Scientist: The binder covers a stretch of β-strands and adjoining loops on single-stranded DNA-binding protein from Leucobacter, a surface where arginines lie among hydrophobic side chains.

The target sequence is: MSFPIKASFSGFIATEPRPSKTKSGVPRMFARAGKPRYRKEEDGSFTELDPTFHDLVAFGENPVRALSKFSKGDNFVAEGHLHRRTVVREGQTFEIEQFIMSKIGHDSARTSYSVDRSQRANRTAERGTARQVTSAGKEPAFARAIGA

The starting design, an 81-residue minibinder, is: GEEEEVEFLIKDSRMELEEIREAIEKGEATKFHLYDLRMTIIELDMGIKNLKRKGKGKDYIKELEKLVEEAIRLELKILNQ

Structure prediction before any mutation:
């Protein structure tokens, strides 16, 4: 049995992500995203071609919150699935492809950023402080003022 | 219930498509109308998928498909203006 996987889509944010609501009031967010392209030359080098552009769409509170942290120009890697709709009309085929993301992160190879780990340290400090407060009766000025 | 949710989706989508159609006729359609159409297509297709999975609502599915086709038609009009 294989483990479950989803599709991936990486590139750059091409338009500022725009929030809205579905007909039923669920948060949603839309951005255009660019996919870089390259041509391998005979000497082994690569020539960058014009990017292709695609819809990047988020539905629901968590995916929308994640995408809202990105701006035009940011490089990303997203997890999700491809929504495809094809309509044949008067002998012509019209096709729309949209990437519906469930998760998104900065492309670490193309982005300099730092990770805030203080939330973990704060939880440890709060836990330690709470235990000290319950056992200590004579330390902080706040506790002395109240207990005095 | 479920029928009320699908009827609401149909009603609101019709209203949106009419507003966009009017904007196109007045020369007031923008790229944001285009993006709205593409998101509405996803919502309509989610509705169709849900009804097909339950094996019900054949008339609703037909109406939703008509709305998808109209949304694509309006998208093409915006792209060609």
């Amino acid at each position: 049995m294989s483990f479950p996987i989803k599709a991936s889509f990486s590139g750059f944010i091409a338009t500022e992500p725009r929030p809205s609501k579905t007909k039923s009031g669920v948060p949603r967010m839309f951005a255009r995203a660019g996919k870089p392209r390259y041509r391998k030359e005979e000497d082994g080098s690569f020539t960058e071609l014009d990017p292709t552009f695609h819809d990047l769409v988020a539905f629901g509170e968590n995916p929308v919150r994640a995408l809202s942290k990105f701006s035009k120009g940011d490089n990303f890697v997203a997890e999700g699935h491809l929504h495809r709709r094809t309509v044949v009309r008067e002998g012509q085929t019209f096709e729309i492809e949209q990437f519906i993301m469930s998760k998104i992160g900065h492309d670490s190879a193309r982005t300099s950023y730092s990770v805030d780990r203080s939330q973990r340290a704060n939880r440890t400090a709060e836990r330690g402080t709470a235990r000290q407060v319950t056992s200590a009766g004579k330390e902080p000025a706040f506790a002395r003022a109240i207990g005095a | 219930g479920e029928e009320e949710e699908v009827e609401f989706l149909i009603k609101d989508s019709r209203m949106e498509l009419e507003e966009i159609r009017e904007a196109i006729e007045k020369g007031e359609a923008t790229k944001f109308h285009l993006y709205d159409l593409r998101m509405t297509i996803i919502e309509l297709d989610m509705g169709i998928k849900n009804l097909k999975r339950k094996g019900k609502g054949k008339d609703y599915i037909k109406e939703l498909e008509k709305l998808v086709e109209e949304a694509i038609r309006l998208e093409l009009k915006i792209l060609n203006q």

How do they fit together?

Colleague: The binder's second helix lies across the strands, with its Ile42 against target Val57, Phe59, His83, Gln98 and Ile100. The first helix meets the loop bearing target Lys23, and the third runs past target Arg85 and Val87. These structures, and every verdict on whether a mutation helps or harms binding, are computed rather than measured.

Scientist: Is binding lost with M39V, in the second helix?

Colleague: Yes, predicted binding declines. Binder Met39 rests against target Arg28 and Phe30. Valine keeps both neighbors and adds target Val57 and Phe59, while binder Leu76 trades target Phe94 for Arg89. The contacts don't readily explain the decline, though β-branched valine generally suits a helix less well than methionine.

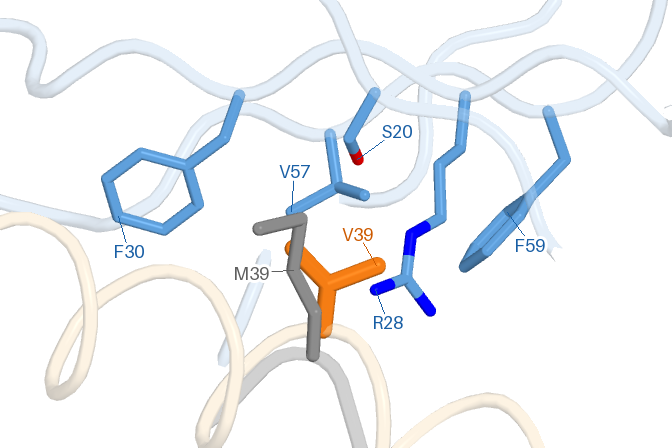
M39V near target Arg28, Phe30, Val57 and Phe59, with the old side chain gray, the new one orange and target residues blue. Each close-up shows one of several predicted models, with close polar atoms joined by dashes; only those that persist from model to model count as bonds in the text.

Scientist: Does the E43H variant lose or gain affinity relative to the starting design?

Colleague: It loses a great deal of predicted affinity. Binder Glu43, in the second helix, forms a salt bridge with target Arg28 and a hydrogen bond to the backbone of target Lys23. The variant can't be placed reliably, so I can only infer that histidine's ring fits this spot poorly.

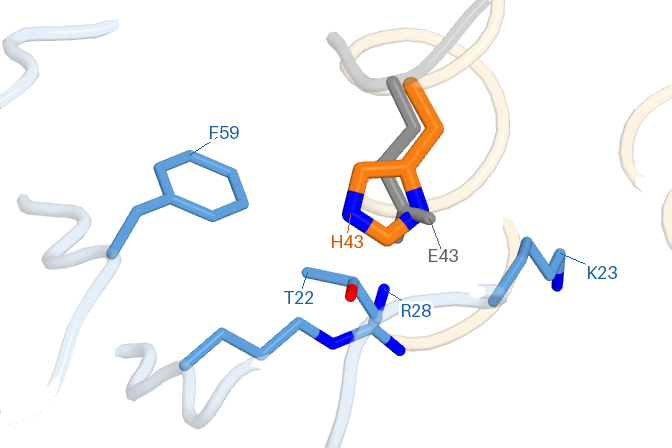
E43H laid onto the earlier design's pose, beside target Thr22, Lys23, Arg28 and Phe59.

Scientist: Is S13T together with F32D predicted to strengthen or weaken binding?

Colleague: To strengthen it, so both enter the best design so far. In the second helix, Asp32 keeps phenylalanine's contact with target Arg18 and adds a salt bridge. In the first, Thr13 only grazes target Lys23, as serine does, while binder Asp12 gains a salt bridge to that lysine. Better charge pairing is a plausible cause, but neither mutation is tested alone.

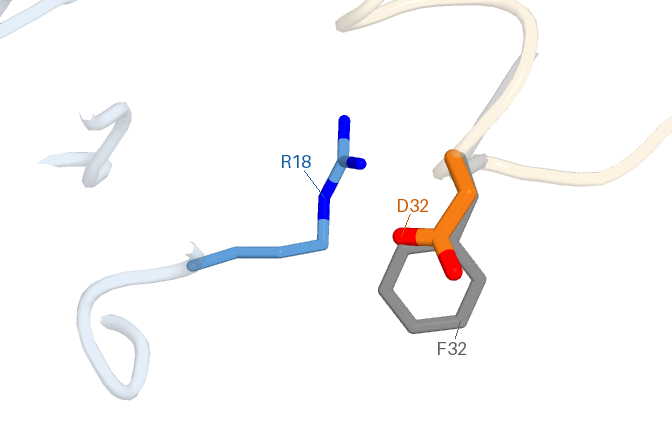
F32D beside target Arg18.

Scientist: Is binding lost with E65Y, in the third helix?

Colleague: Yes, predicted binding falls sharply. Binder Glu65 forms a salt bridge with target Arg85, whereas tyrosine lies against the arginine without balancing its charge. The bridge from binder Asp12 to target Lys23 also disappears.

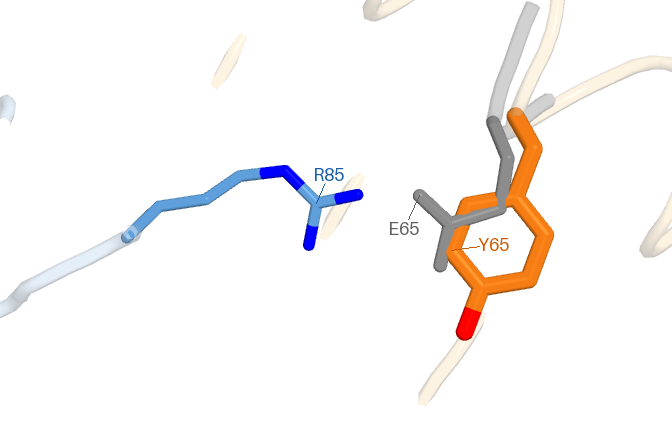
E65Y beside target Arg85.

Scientist: Does E65R lose or gain affinity against the best design so far?

Colleague: It is predicted to lose heavily. Binder Arg65 finds no lasting partner, probably because target Arg85 repels it. That target arginine gains a salt bridge with binder Glu75 but loses another with binder Asp45. Both substitutions suggest that a negative charge suits position 65 in this pose.

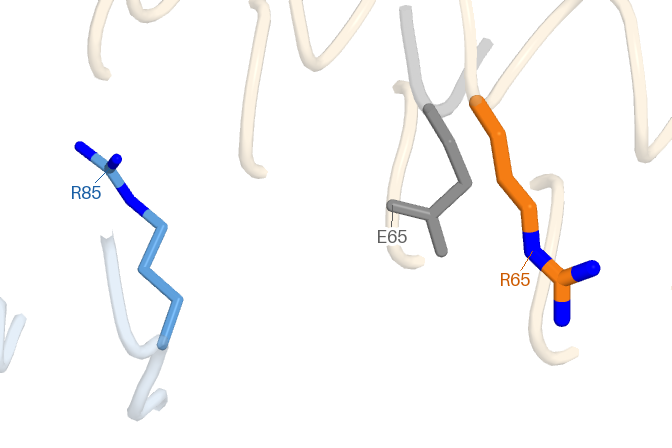
E65R beside target Arg85.

Scientist: Should D45N with I72N strengthen or weaken binding?

Colleague: The pair is predicted to weaken it greatly, and yields no dependable pose. Binder Asp45, in the second helix, hydrogen-bonds to target His83 and pairs with target Arg85. Binder Ile72, in the third, covers target Val87, Phe94 and Ile96. The asparagines remove a charge and a hydrophobic side chain at once, and either could matter.

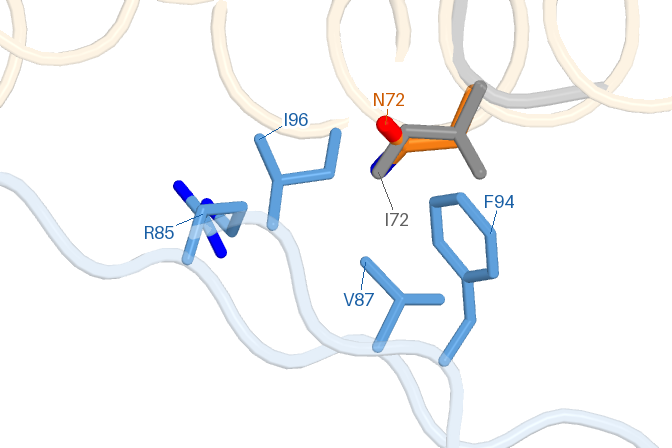
I72N laid onto the earlier design's pose, near target Arg85, Val87, Phe94 and Ile96.

Scientist: Do Y35F and M39F, both in the second helix, cost any binding?

Colleague: Yes, modelled binding drops steeply. Binder Tyr35 touches target Phe30 and Arg32, and phenylalanine there exchanges Arg32 for Arg18. Binder Phe39 adds target Met29, Val57 and Phe59 to methionine's contacts, but binder Leu9 loses its contact with target Lys23, and Asp12 its salt bridge. The bulkier ring may disturb the wider fit, though the missing tyrosine hydroxyl could also contribute.

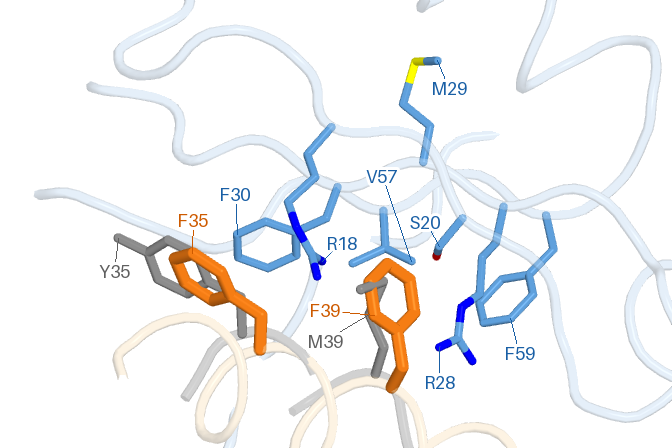
M39F and Y35F among target Arg18, Arg28, Met29, Phe30, Val57 and Phe59.

Scientist: Does the I72V variant lose or gain affinity?

Colleague: It gains predicted affinity and becomes the best design so far. The smaller valine keeps target Val87 but gives up Phe94 and Ile96. Meanwhile, binder Thr13 settles against target Lys23, and binder Met39 reaches target Val57. Trimming a methyl group while staying hydrophobic may let the other helices sit better.

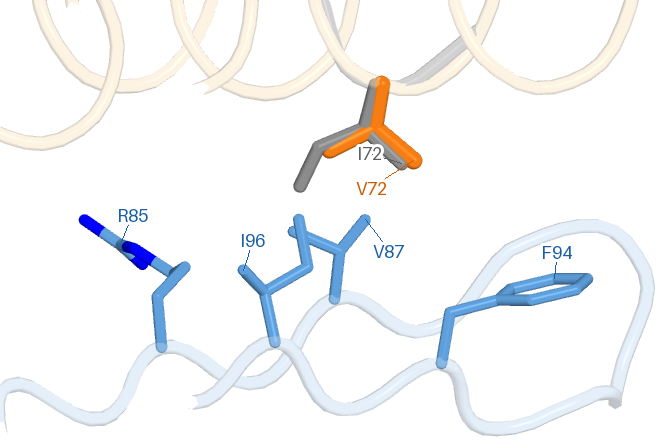
I72V near target Arg85, Val87, Phe94 and Ile96.

Scientist: Is I41M predicted to strengthen or weaken binding?

Colleague: To weaken it severely. Binder Ile41, in the second helix, leans on target Arg85, while methionine makes no consistent contact. The salt bridge from binder Glu65 to that arginine goes too, so isoleucine may help hold it in position.

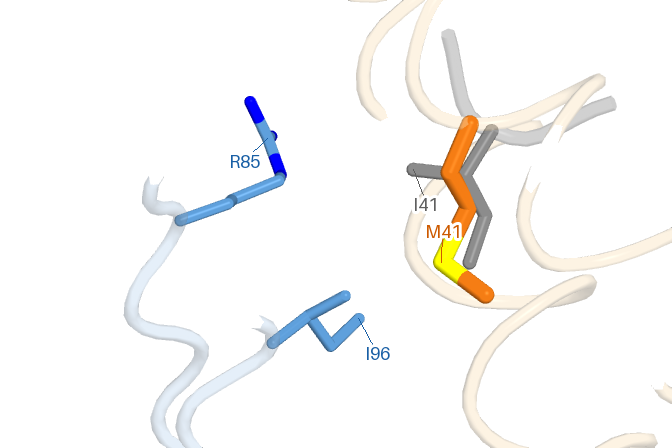
I41M near target Arg85 and Ile96.

Scientist: Is binding lost with T13S and T40S?

Colleague: Yes, it is expected to decline. Binder residue 13 touches target Lys23 either way. Binder Thr40, in the second helix, only brushes target Lys23 and Arg28, and serine adds a hydrogen bond to the lysine. These contacts don't account for the loss.

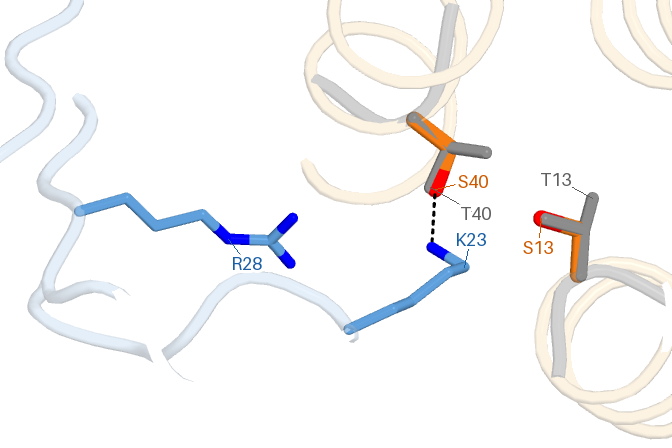
T40S and T13S near target Lys23 and Arg28.

Scientist: Does Y35V combined with D36Q lose or gain affinity?

Colleague: It loses affinity in the prediction. Binder Asp36, in the second helix, forms salt bridges with target Arg18 and Arg28, and neutral glutamine holds neither. Binder Val35 keeps target Phe30 but lacks tyrosine's reach to Arg32. Lost charge, reduced packing or both could be responsible.

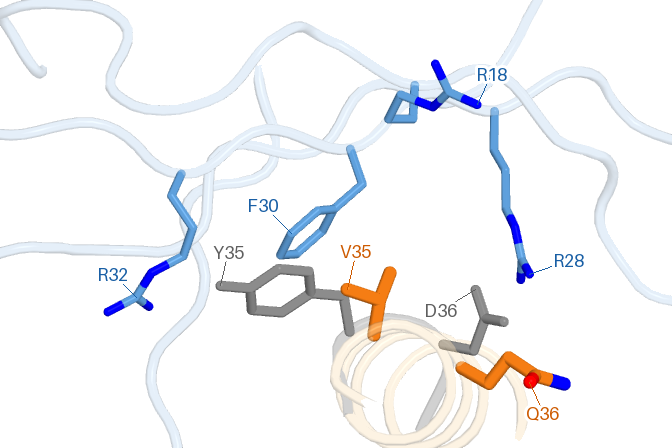
Y35V and D36Q near target Arg18, Arg28, Phe30 and Arg32.

Scientist: Would E43S with D45N strengthen or weaken binding?

Colleague: Predicted binding is far weaker, with no trustworthy placement of the binder. The pair strips two acids from the second helix, Glu43 facing target Arg28 and Asp45 facing target His83 and Arg85. D45N has now appeared in two large losses, but with another mutation each time, so its own share is unknown.

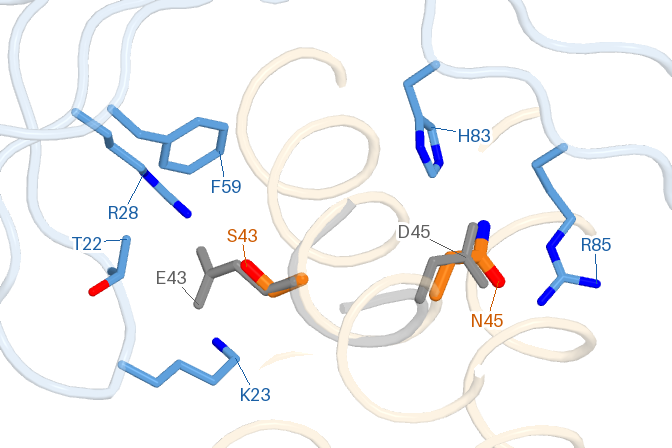
E43S and D45N laid onto the earlier design's pose, near target Thr22, Lys23, Arg28, His83 and Arg85.

Scientist: Is binding lost with A23K and E43M?

Colleague: No, predicted binding improves, and both are carried forward. Binder Met43 gives up glutamate's salt bridge and backbone hydrogen bond, and nestles against target Thr22, Val26 and Phe59. The pose shifts: binder Leu9, Thr13 and Glu16 lose contacts with target Lys23, while binder Asp12 gains hydrogen bonds to target Thr22 and Ser24.

A flexible, nonpolar chain may use this hydrophobic patch in a way that histidine and serine cannot. The binder's own residue 23, in the first helix, has no persistent target contact before or after, but an indirect contribution remains possible.

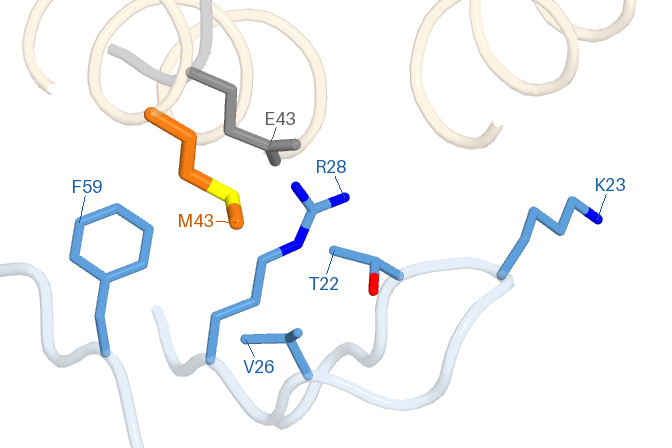
E43M among target Thr22, Lys23, Val26, Arg28 and Phe59.

Scientist: Does D36M with N80D lose or gain affinity relative to that design?

Colleague: Its computed affinity falls a long way, and its pose is uncertain. Binder Asp36 bridges target Arg18 and Arg28 and hydrogen-bonds to target Ser20, a network methionine is unlikely to replace. Binder Asn80, in the third helix, hydrogen-bonds to target Arg89. Aspartate could in principle pair there, so I suspect D36M more, but the effects aren't separated.

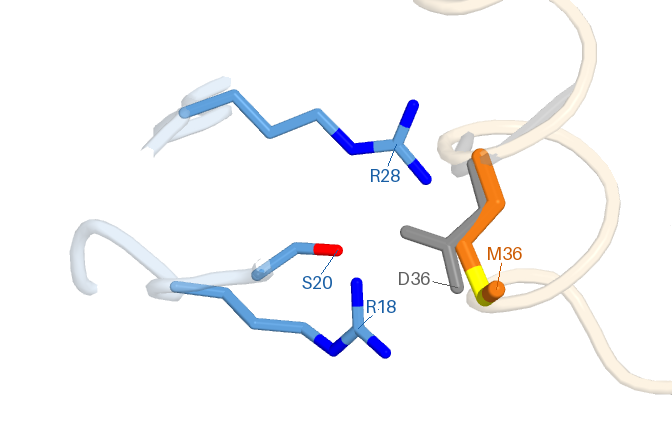
D36M laid onto the earlier design's pose, near target Arg18, Ser20 and Arg28.

Scientist: Are D12Y and M39G together predicted to strengthen or weaken binding?

Colleague: To weaken it greatly, leaving no reliable pose. Binder Asp12 hydrogen-bonds to target Thr22 and Ser24, where tyrosine may be too large. Binder Met39 now spans target Arg28, Met29, Phe30, Val57 and Phe59. Glycine removes that side chain and tends to destabilize helices, so either mutation could do the damage.

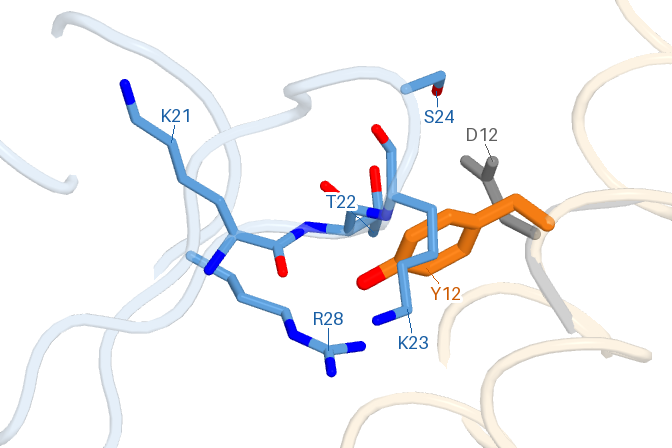
D12Y laid onto the earlier design's pose, near target Thr22, Lys23 and Ser24.

Scientist: Is binding lost with R38Y, in the second helix?

Colleague: Yes, the predicted loss is large. Binder Arg38 sits near two like charges, target Arg32 and Arg85, but forms a salt bridge with target Asp55. The tyrosine variant has no well-defined pose, which suggests that the bridge outweighs the repulsion.

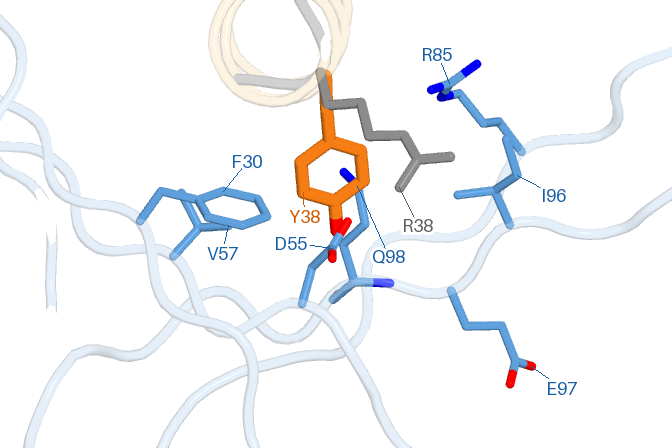
R38Y laid onto the earlier design's pose, near target Asp55, Arg85, Ile96 and Gln98.

Scientist: And does R38F lose or gain affinity?

Colleague: It also loses much predicted affinity, and can't be positioned with confidence. Phenylalanine, like tyrosine, offers target Asp55 no positive charge. With or without a hydroxyl, an aromatic ring appears to be a poor substitute for this arginine.

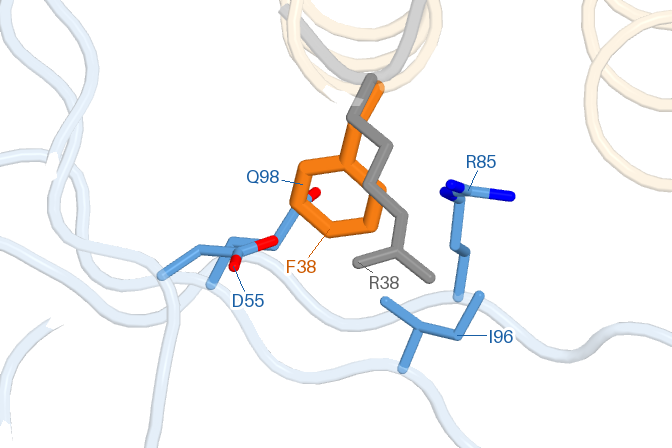
R38F laid onto the earlier design's pose, near target Asp55, Arg85, Ile96 and Gln98.

Scientist: Is F8I, in the first helix, predicted to strengthen or weaken binding?

Colleague: To strengthen it, making this the best design so far. Phenylalanine and isoleucine both just skim target Ser24, so the contacts leave the gain unexplained.

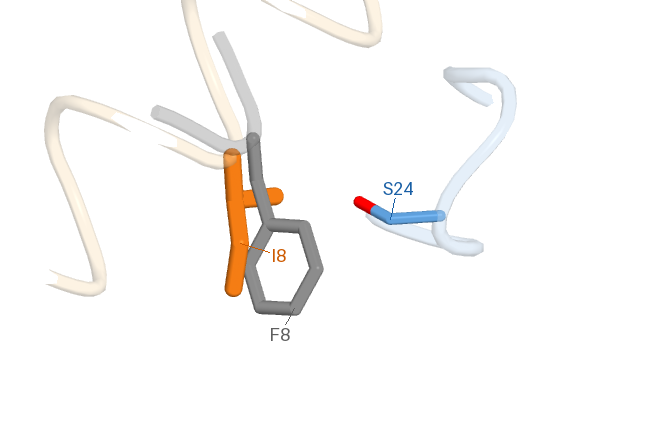
F8I beside target Ser24.

Scientist: Is binding lost with E19A?

Colleague: Yes, modelled binding declines sharply. Binder Glu19, in the first helix, forms a salt bridge with target Lys23, and alanine has no stable contact. Farther away, binder Ile42 loses its packing against target Val57, and binder Asp45 against target His83. The bridge may therefore help steady the whole binder.

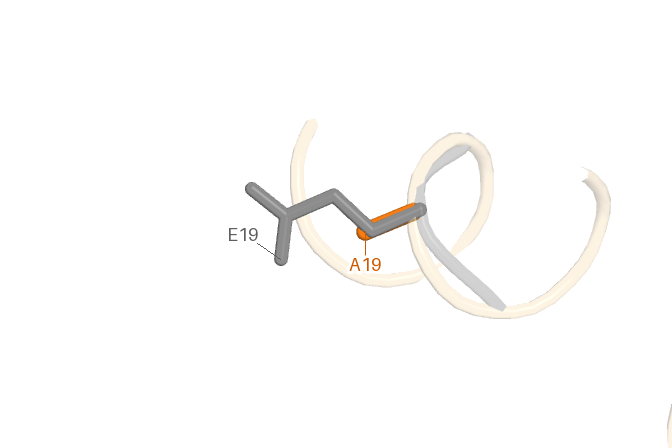
E19A with the old binder laid onto the new pose, and no target residue close enough to be drawn.

Scientist: Which design comes out best overall?

Colleague: The one carrying F8I, S13T, A23K, F32D, E43M and I72V. It is predicted to bind far better than the start, with a confidently modelled interface.

Its sequence is: GEEEEVEILIKDTRMELEEIREKIEKGEATKDHLYDLRMTIIMLDMGIKNLKRKGKGKDYIKELEKLVEEAVRLELKILNQ

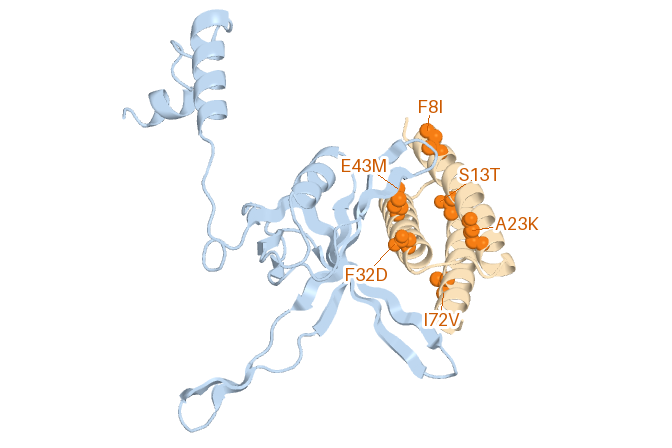
The whole final complex, with the target pale blue, the binder pale orange and side chains that differ from the start as orange spheres.

Scientist: So what does this target want from a binder?

Colleague: The predictions favor a central helix with a hydrophobic middle and charged flanks. Binder Met39, Ile42 and Met43 cover the patch around target Phe30, Val57 and Phe59, and binder Ile41 supports target Arg85. Around them, the binder's acids meet the target's bases: Asp32 with Arg18, Asp36 with Arg18 and Arg28, and Glu19 with Lys23. Target Arg85 also keeps an acidic partner, binder Glu65 early on and Glu75 in the final pose. Binder Arg38 supplies the opposite charge for target Asp55.

At the edges, the favored design has short hydrogen-bonding side chains, with binder Asp12 at target Thr22 and Ser24, and binder Asp45 at target His83. It also has valine rather than isoleucine at binder position 72, and isoleucine rather than phenylalanine at 8.

The predictions argue against aromatic rings at binder position 38, histidine at 43, and replacing Met39 or Ile41. They also discourage removing a paired acid, the exception being the variant in which methionine at 43 finds hydrophobic packing instead. Extra contacts alone are a poor guide, since several variants gain them and still lose predicted affinity.